# Substitutions in a nanobody against ribosomal protein uL18

The starting design is a 121-residue nanobody modelled across the β-sheet of uL18, a protein of the bacterial large ribosomal subunit. All structures and binding outcomes here are computed predictions; none comes from an experiment.

Target: MVSKVSVTRRAGRVRRKLKAVATERPRLSVYRSSKHIYAQVIDDVKGHTLAAASSLDKDLREKLKTGADVDAAGVVGKLIAERAKKAGIDKVVFDRGPYIYHGRVKALADAAREGGLEF

Starting nanobody: QVQLVESGGGMVQPGGSLRLSCAASGFTFSSQAMSWVRRAPGKGPEWVSTIVAPFNMESYAESVEGRFTISRDNAKNTLYLQMNSLKPEDTALYYCAKGWGNPHDGYPDYWGQGTQVTVSS

Predicted starting complex, target first:
């Protein structure tokens, strides 16, 4: 391993940051497992997560029967919108990842819009 | 300079448990998402888990949900992975990584050197 300087990694990092600078809105990113759904609002320029919510959230776990259904996705969508707005974010780009825009992913997105996120 | 030092790996029988630690320095630990990534022999990297600041929201790969628990201690700048009910397929070099909270975003810029976990009879 040539780790002393990590020249290749530094060059790659610079290229990624230059590409990220072209992005003007944070990204609402979704990940889905068979048991849970997760959402993040990510600032790709700074490489920071600005807000996050999931069906694993302690307060939601007592209210939700499961993390795997459309109802849970809706609850997570409302929560991510609330947390994003508290962080001063009202406009995002929706990143559905490899998922079809349907079911849980759509429910999360619809709820996030109802909660005030524009995308 | 970002430094991430993993420890706690070892050999364990199937069904056993291990707790990995990652000492972090060179950045504001409490404000950063932190991840575990593993690399099994002959395979590419596999995201395992992320804990996202500031809400400490946890996320897990399907293969480890219910068995692994990610946590952090911001006072000690330390990331943890509690691994229970270990299986032979969990055998890998486990890396601590700064950032990343979604397996579709690519891999973080800063990784540790990893700690080896071997699960076998």
């Amino acid at each position: 391993m040539v780790s002393k300087v990590s020249v290749t990694r530094r060059a790659g990092r610079v290229r990624r940051k230059l590409k990220a600078v072209a992005t003007e809105r944070p990204r609402l990113s979704v990940y889905r497992s068979s048991k849970h759904i997760y959402a993040q609002v990510i600032d790709d320029v700074k490489g920071h997560t600005l807000a996050a919510a999931s069906s694993l959230d302690k307060d939601l776990r007592e209210k939700l029967k499961t993390g795997a259904d459309v109802d849970a996705a809706g609850v997570v969508g409302k929560l991510i919108a609330e947390r994003a707005k508290k962080a001063g974010i009202d406009k995002v780009v929706f990143d559905r990842g490899p998922y079809i825009y349907h079911g849980r992913v759509k429910a999360l997105a619809d709820a996030a819009r109802e909660g005030g996120l524009e995308f | 300079q970002v430094q991430l030092v993993e420890s706690g790996g070892g050999m364990v029988q199937p069904g056993g448990s291990l707790r990995l630690s990652c000492a972090a320095s060179g950045f504001t630990f409490s404000s950063q998402a932190m991840s575990w990534v593993r690399r099994a022999p002959g395979k590419g990297p596999e995201w395992v888990s992320t804990i996202v600041a500031p809400f400490n929201m946890e996320s897990y790969a399907e293969s480890v949900e219910g068995r692994f628990t990610i946590s952090r201690d911001n006072a000690k700048n330390t990331l943890y992975l509690q691994m229970n009910s270990l299986k032979p397929e969990d055998t890998a070099l486990y890396y601590c990584a700064k950032g990343w909270g979604n397996p579709h975003d690519g891999y973080p810029d800063y990784w540790g050197q990893g700690t080896q976990v071997t699960v076998s009879s």

Numbering is sequential along each chain, without an antibody scheme. In CDR2, V52, F55, M57 and S59 lie against target T49, R83, A52–S54 and Y38, respectively. In CDR3, P103 and H104 meet target Y31, P98 and Y99, while D105 and D109 form salt bridges with target R27 and R16. The framework also takes part: W47 rests on target Y31, and E62 and E65 hydrogen-bond around target S33, S34 and Y38. Each round is compared with the parent, the best design so far.

## Round 1: N102G

N102 in CDR3 only grazes target S29, Y31 and Q40. Replacing it with glycine is predicted to be neutral, and the parent stays. G102 has no lasting contact, though the shifted pose gives binder Y60 a backbone hydrogen bond to target Y31. The amide seems dispensable.

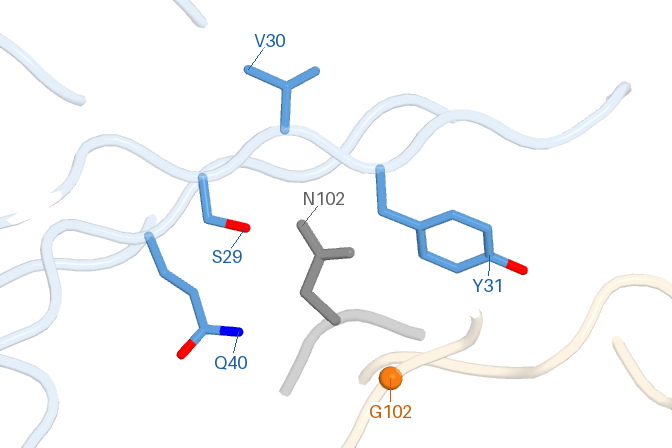
N102G, with the old side chain gray, the new residue orange and target S29, V30, Y31 and Q40 blue. In every panel, a dashed line is a polar contact in that particular model; some don't hold up in repeat predictions, and the text doesn't count them.

## Round 2: N102D

The same lightly engaged asparagine becomes aspartate. By the model, this variant is far less likely to bind. No reliable pose emerges, but since the two side chains are nearly the same shape, the negative charge is the likely problem.

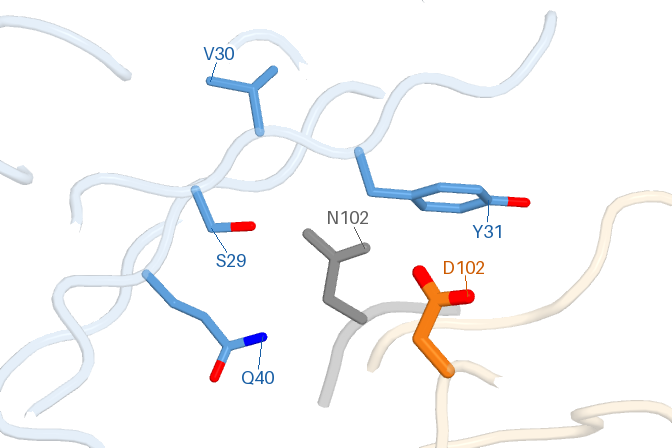
N102D overlaid on the parent's pose, near target S29, Y31 and Q40.

## Round 3: V52L/N102S/P108Y

V52 rests on target T49, N102 skims the sheet, and P108 in CDR3 has no stable partner. Together, the substitutions are predicted to boost binding, and this variant becomes the parent. L52 still meets target T49, S102 has no steady contact, and Y108 brushes target R10 and R13. As the pose adjusts, binder F55 reaches target T49 and binder Y60 makes a backbone hydrogen bond to target Y31. No single substitution can take the credit.

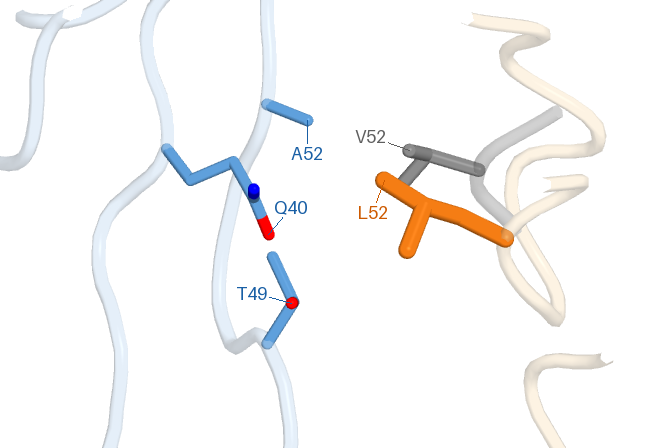
V52L beside target Q40, T49 and A52.

## Round 4: M57F

M57 in CDR2 lies over target Y38, A52, A53 and S54. Phenylalanine here leaves predicted binding about the same and is not kept. The ring retains those partners and adds target Q40, apparently without a net benefit in this parent.

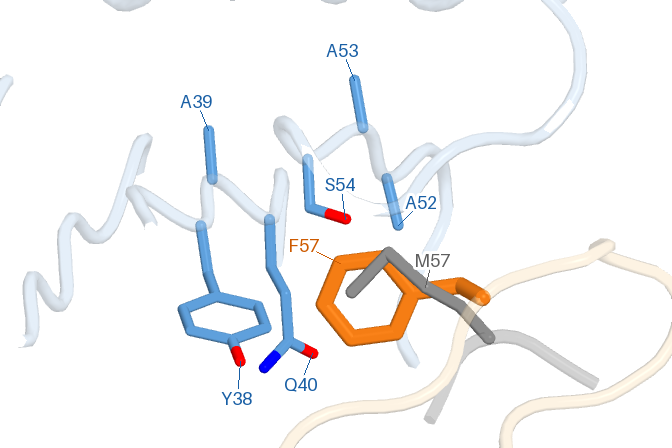
M57F among target Y38, Q40 and A52–S54.

## Round 5: L52V

L52, which touches target T49, returns to valine. The reversal is predicted to be beneficial and is carried forward. V52 contacts both target T49 and A52, and binder F55 moves from target T49–A51 to R83. Binder W100 gains target H48, and G101 gains a backbone hydrogen bond to target Q40. The shorter side chain probably lets both loops settle better, which suggests that the gain in round 3 comes from N102S, P108Y or both.

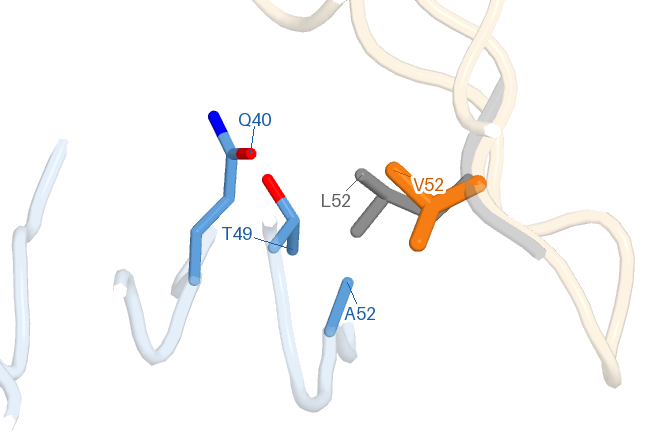
L52V near target Q40, T49 and A52, with the old binder overlaid on the new pose.

## Round 6: V52W/W100Y/Y108F

V52 sits on target T49 and A52. W100 in CDR3 lies against target I42 and H48 and hydrogen-bonds to the target G47 backbone, while Y108 has no regular partner. The combination is predicted to be strongly deleterious and yields no dependable pose. Crowding by W52 would fit the preference for valine over leucine, but the three effects cannot be separated.

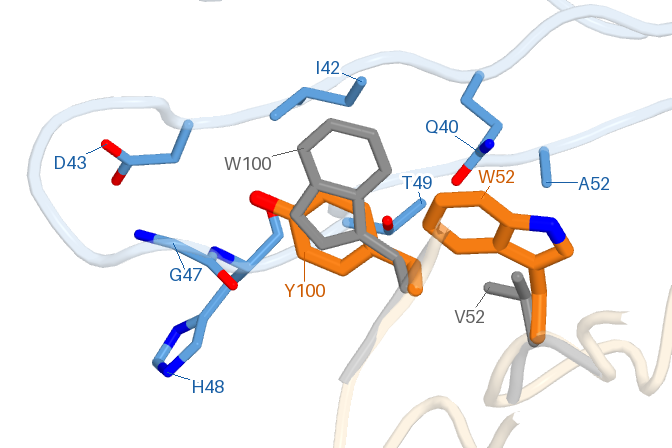
W100Y and V52W overlaid on the parent's pose, near target I42, H48, T49 and A52.

## Round 7: S59N

S59 in CDR2 is tucked against target Y38. Asparagine is predicted to diminish binding sharply. N59 meets target Y31 instead, and binder E62 loses its backbone hydrogen bond to that tyrosine. There may be too little room for an amide without displacing the neighbouring framework.

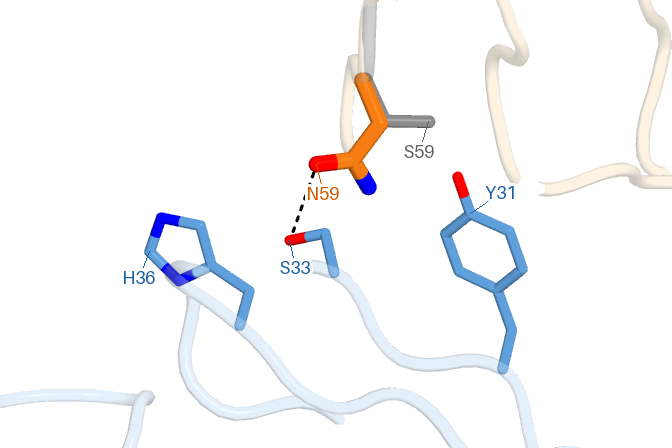
S59N near target Y31, S33 and H36, with the old binder overlaid on the new pose.

## Round 8: D105K

Lysine replaces the CDR3 aspartate that pairs with target R27. The model finds binding much less likely and cannot place the nanobody with confidence. Reversing the charge presumably turns an attraction to the arginine into repulsion.

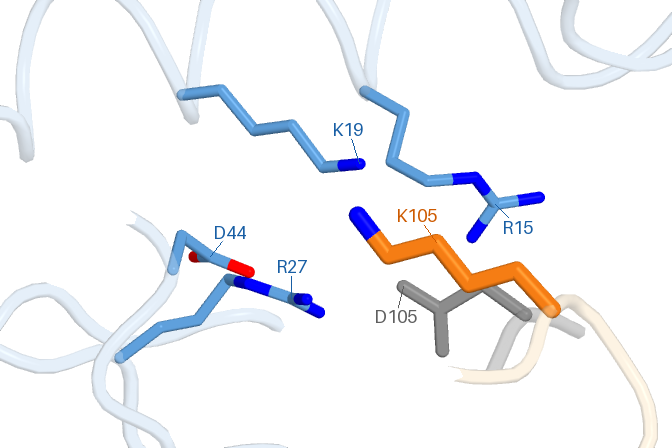
D105K overlaid on the parent's pose, near target R15, K19, R27 and D44.

## Round 9: G101A

G101 in CDR3 hydrogen-bonds through its backbone to target Q40. Adding a methyl group is predicted to be deleterious. A101 only brushes that glutamine, although binder F55 picks up target A51. The hydrogen bond may need the close approach or backbone flexibility that glycine allows.

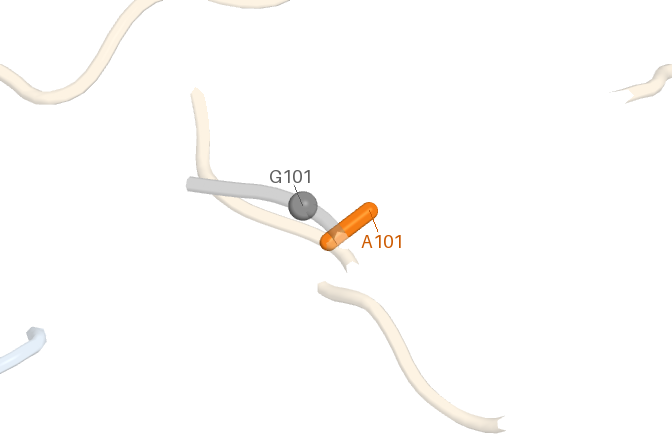
G101A, with no target residue near enough to draw.

## Round 10: G101N

The same glycine, bonded to target Q40, now becomes asparagine. This variant is far less likely to bind, by the model. N101 holds no steady contact, and the disturbance spreads: binder V52 loses target A52, and binder E62 loses contacts with target Y31 and S33. With the alanine result, this suggests that the cost rises with side-chain size.

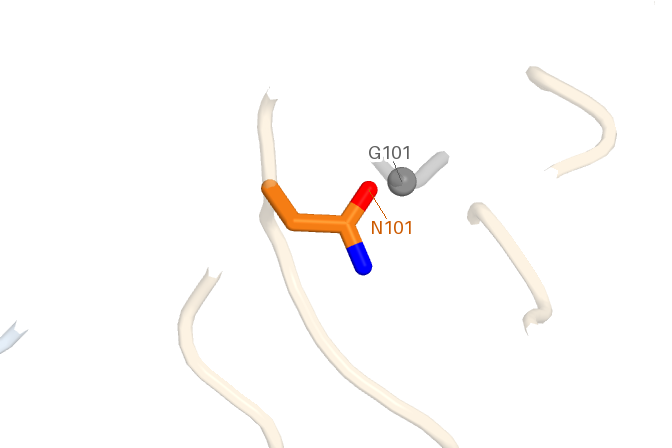
G101N, with no target residue within drawing range.

## Round 11: F55I/E58M/S59E

In CDR2, F55 leans on target R83, E58 lightly touches target Y38, S54 and L56, and S59 sits against target Y38. Changing all three is predicted to diminish binding greatly. Without a trustworthy pose, contacts cannot explain the result. Glutamate may be too large at position 59, as asparagine appears to be, but either other substitution could contribute.

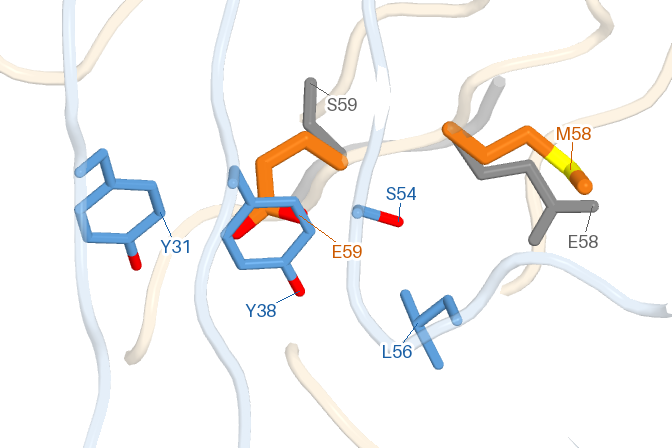
S59E and E58M overlaid on the parent's pose, near target Y31, Y38, S54 and L56.

## Round 12: S59A/P103H/Y108F

S59 contacts target Y38, P103 rests on target Y31, and Y108 has no persistent contact. The set is predicted to be strongly deleterious. A59 and H103 keep the same partners, and F108 remains free. Contacts are traded elsewhere: binder W100 gains target Q40 but loses G47 and H48, and binder E65 loses target H36. Losing the serine hydroxyl or proline's rigidity could matter, but the contacts give no clear cause.

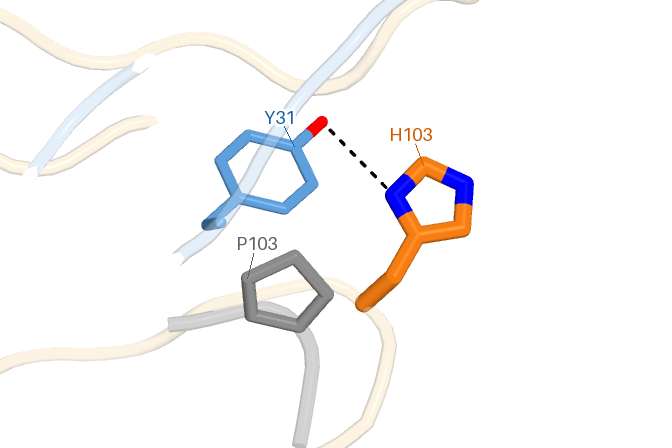
P103H beside target Y31.

## Round 13: H104Y

H104 in CDR3 lies against target P98. Tyrosine is predicted to be neutral, so histidine stays. The larger ring touches target Y31, P98 and Y99 and hydrogen-bonds to the last. This site seems to accept either ring, with no evident reward for extra contacts.

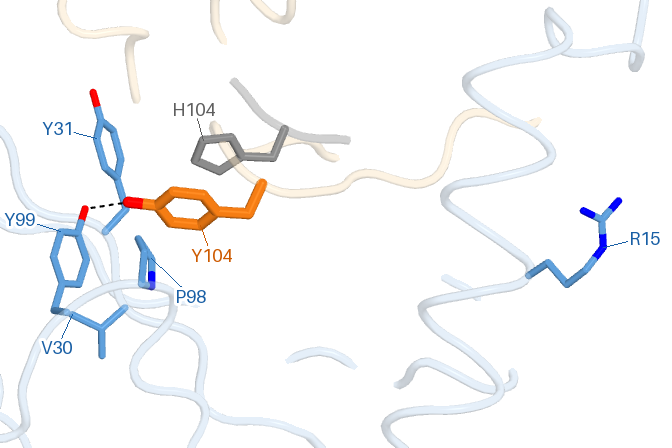
H104Y among target R15, Y31, P98 and Y99.

## Round 14: D105F

D105, the partner of target R27, becomes phenylalanine. Binding is far less likely, according to the model. F105 finds no stable contact, and binder V52 slips off target A52. A new hydrogen bond from binder Y107 to target D44 apparently cannot make up for the salt bridge.

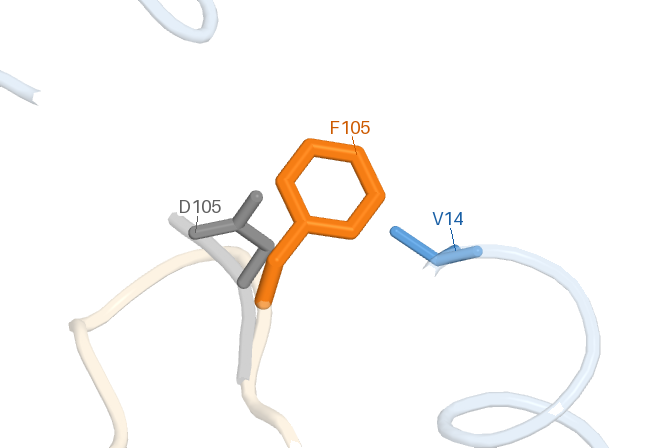
D105F near target V14, with the old binder overlaid on the new pose.

## Round 15: M57F

In the present parent, M57 touches target A52, A53, D57 and R83. Phenylalanine is now predicted to boost binding, and it is carried forward. F57 spans target Y38, Q40 and A52–S54, and binder F55 adds target L50 and A51, although binder W100 gives up target G47 and H48. A flat ring plausibly suits the low surface formed by these alanines. The parent differs from that of round 4 only in having V52 for L52, so the benefit appears to depend on the smaller neighbour.

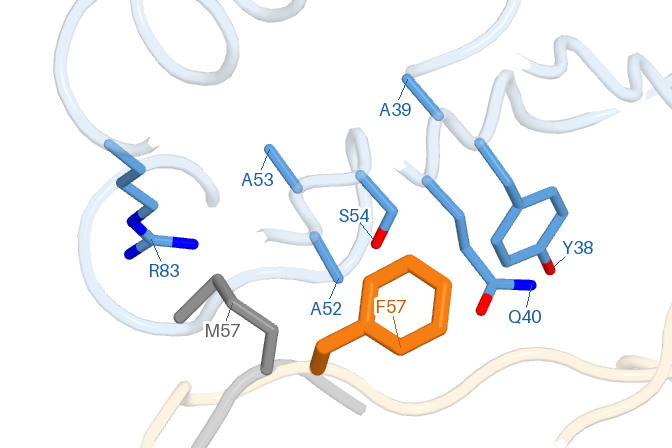
M57F among target Y38, Q40, A52–S54 and R83.

## Round 16: D105S

D105 still pairs with target R27, but also lies near the like-charged target D95. Serine is predicted to diminish binding severely. S105 scarcely reaches the arginine, and binder H104 loses its hydrogen bond to target Y99, while binder Y107 gains target R15. The salt bridge seems to outweigh any repulsion between the aspartates.

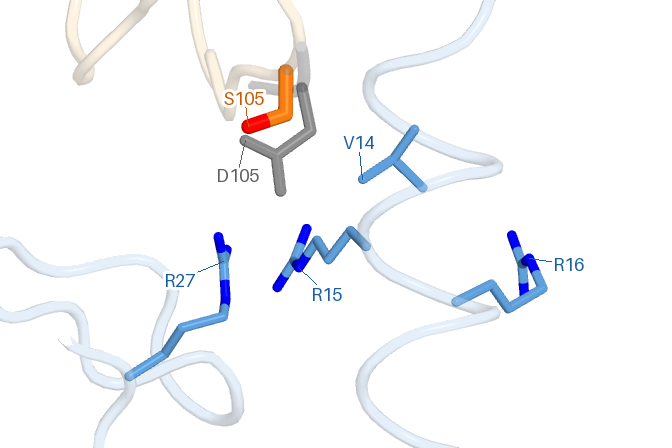
D105S near target V14, R15, R16 and R27.

## Round 17: D105A

Alanine removes the carboxylate facing target R27 and leaves only a methyl group. The prediction is again strongly deleterious. A105 has no lasting contact, and the shifted pose brings binder P45 against target V7. Small, aromatic and positive replacements all fare badly, pointing to a need for the negative charge.

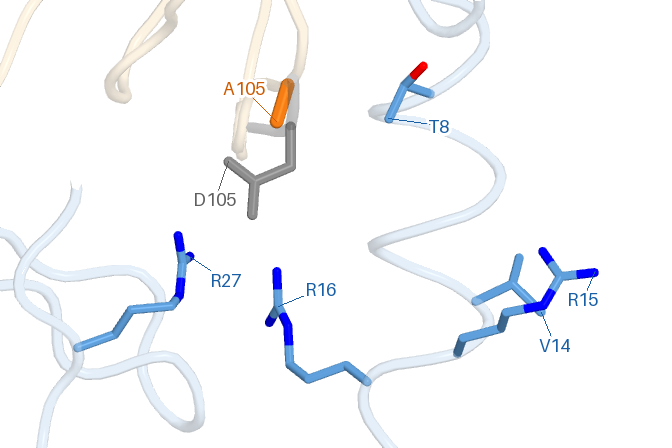
D105A near target T8, V14, R15, R16 and R27.

## Round 18: E58V/W100N/Y108W

E58 skims target Y38, S54 and L56, W100 covers target I42, and Y108 has no fixed partner. By the model, the variant is less likely to bind. V58 keeps the light contacts, W108 stays free, and N100 hydrogen-bonds to target Q40 and T49. Meanwhile binder V52, F55 and G101 lose their contacts with target A52, R83 and Q40, respectively. N100 may compete with G101 for the glutamine while giving up hydrophobic contact, though its effect is not isolated.

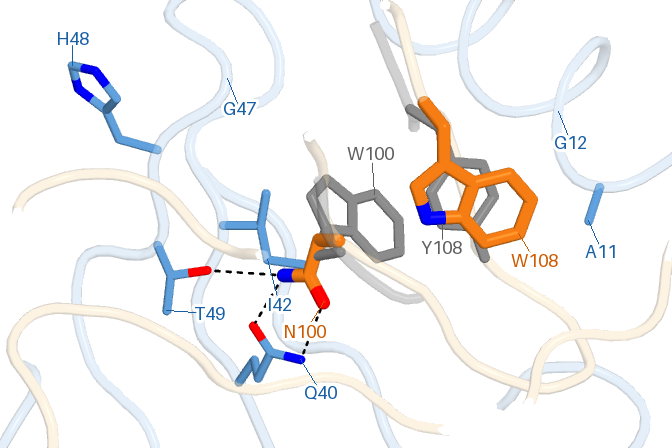
W100N and Y108W with target A11, G12, Q40, I42 and T49.

## Round 19: Y108I

Y108, which has no steady hold on the target, becomes isoleucine. This is predicted to be deleterious, and the parent stands. I108 only grazes target T8, so direct contacts explain little. A β-branched residue may alter the shape of CDR3.

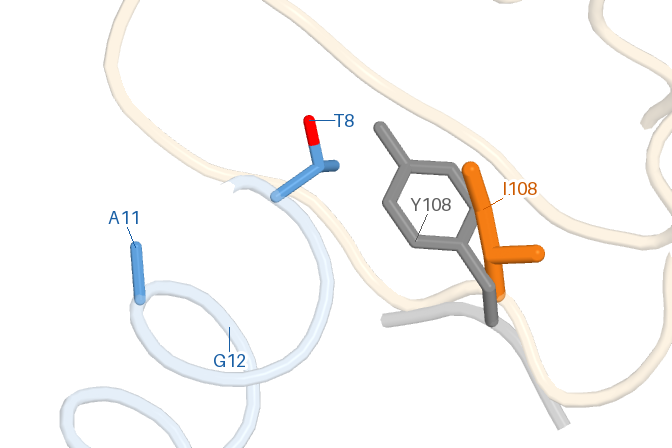
Y108I near target T8, A11 and G12.

## The final design: M57F/N102S/P108Y

The best design is that of round 15. It has a confidently modelled interface and is predicted to be far more likely to bind than the start.

Final nanobody: QVQLVESGGGMVQPGGSLRLSCAASGFTFSSQAMSWVRRAPGKGPEWVSTIVAPFNFESYAESVEGRFTISRDNAKNTLYLQMNSLKPEDTALYYCAKGWGSPHDGYYDYWGQGTQVTVSS

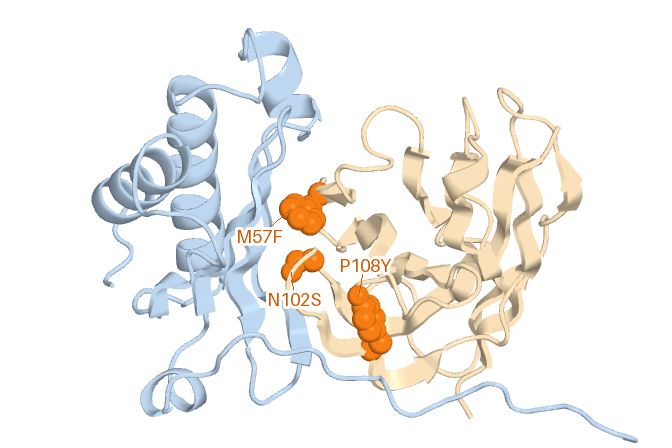
The final complex, with the target pale blue, the binder pale orange and the M57F, N102S and P108Y side chains as orange spheres.

## What uL18 wants from a binder

The predictions favor close hydrophobic coverage of the target's sheet. Binder V52 sits on target T49 and A52, F55 on target L50, A51 and R83, and F57 across target Y38, Q40 and A52–S54. Valine is preferred to leucine at position 52, and F57 helps only alongside the valine. Binder W100 covers target I42, W47 and P103 meet target Y31, and Y60, E62 and E65 add hydrogen bonds, though none of these is varied alone.

The clearest predicted needs in the binder are aspartate at 105 for target R27, glycine at 101 for the backbone bond to target Q40, and a small residue, here serine, at 59 against target Y38. Position 104 takes histidine or tyrosine, and 108 prefers tyrosine to isoleucine despite making little contact. The predictions argue against aspartate at 102, extra bulk at 52, 59 or 101, and loss of the carboxylate at 105.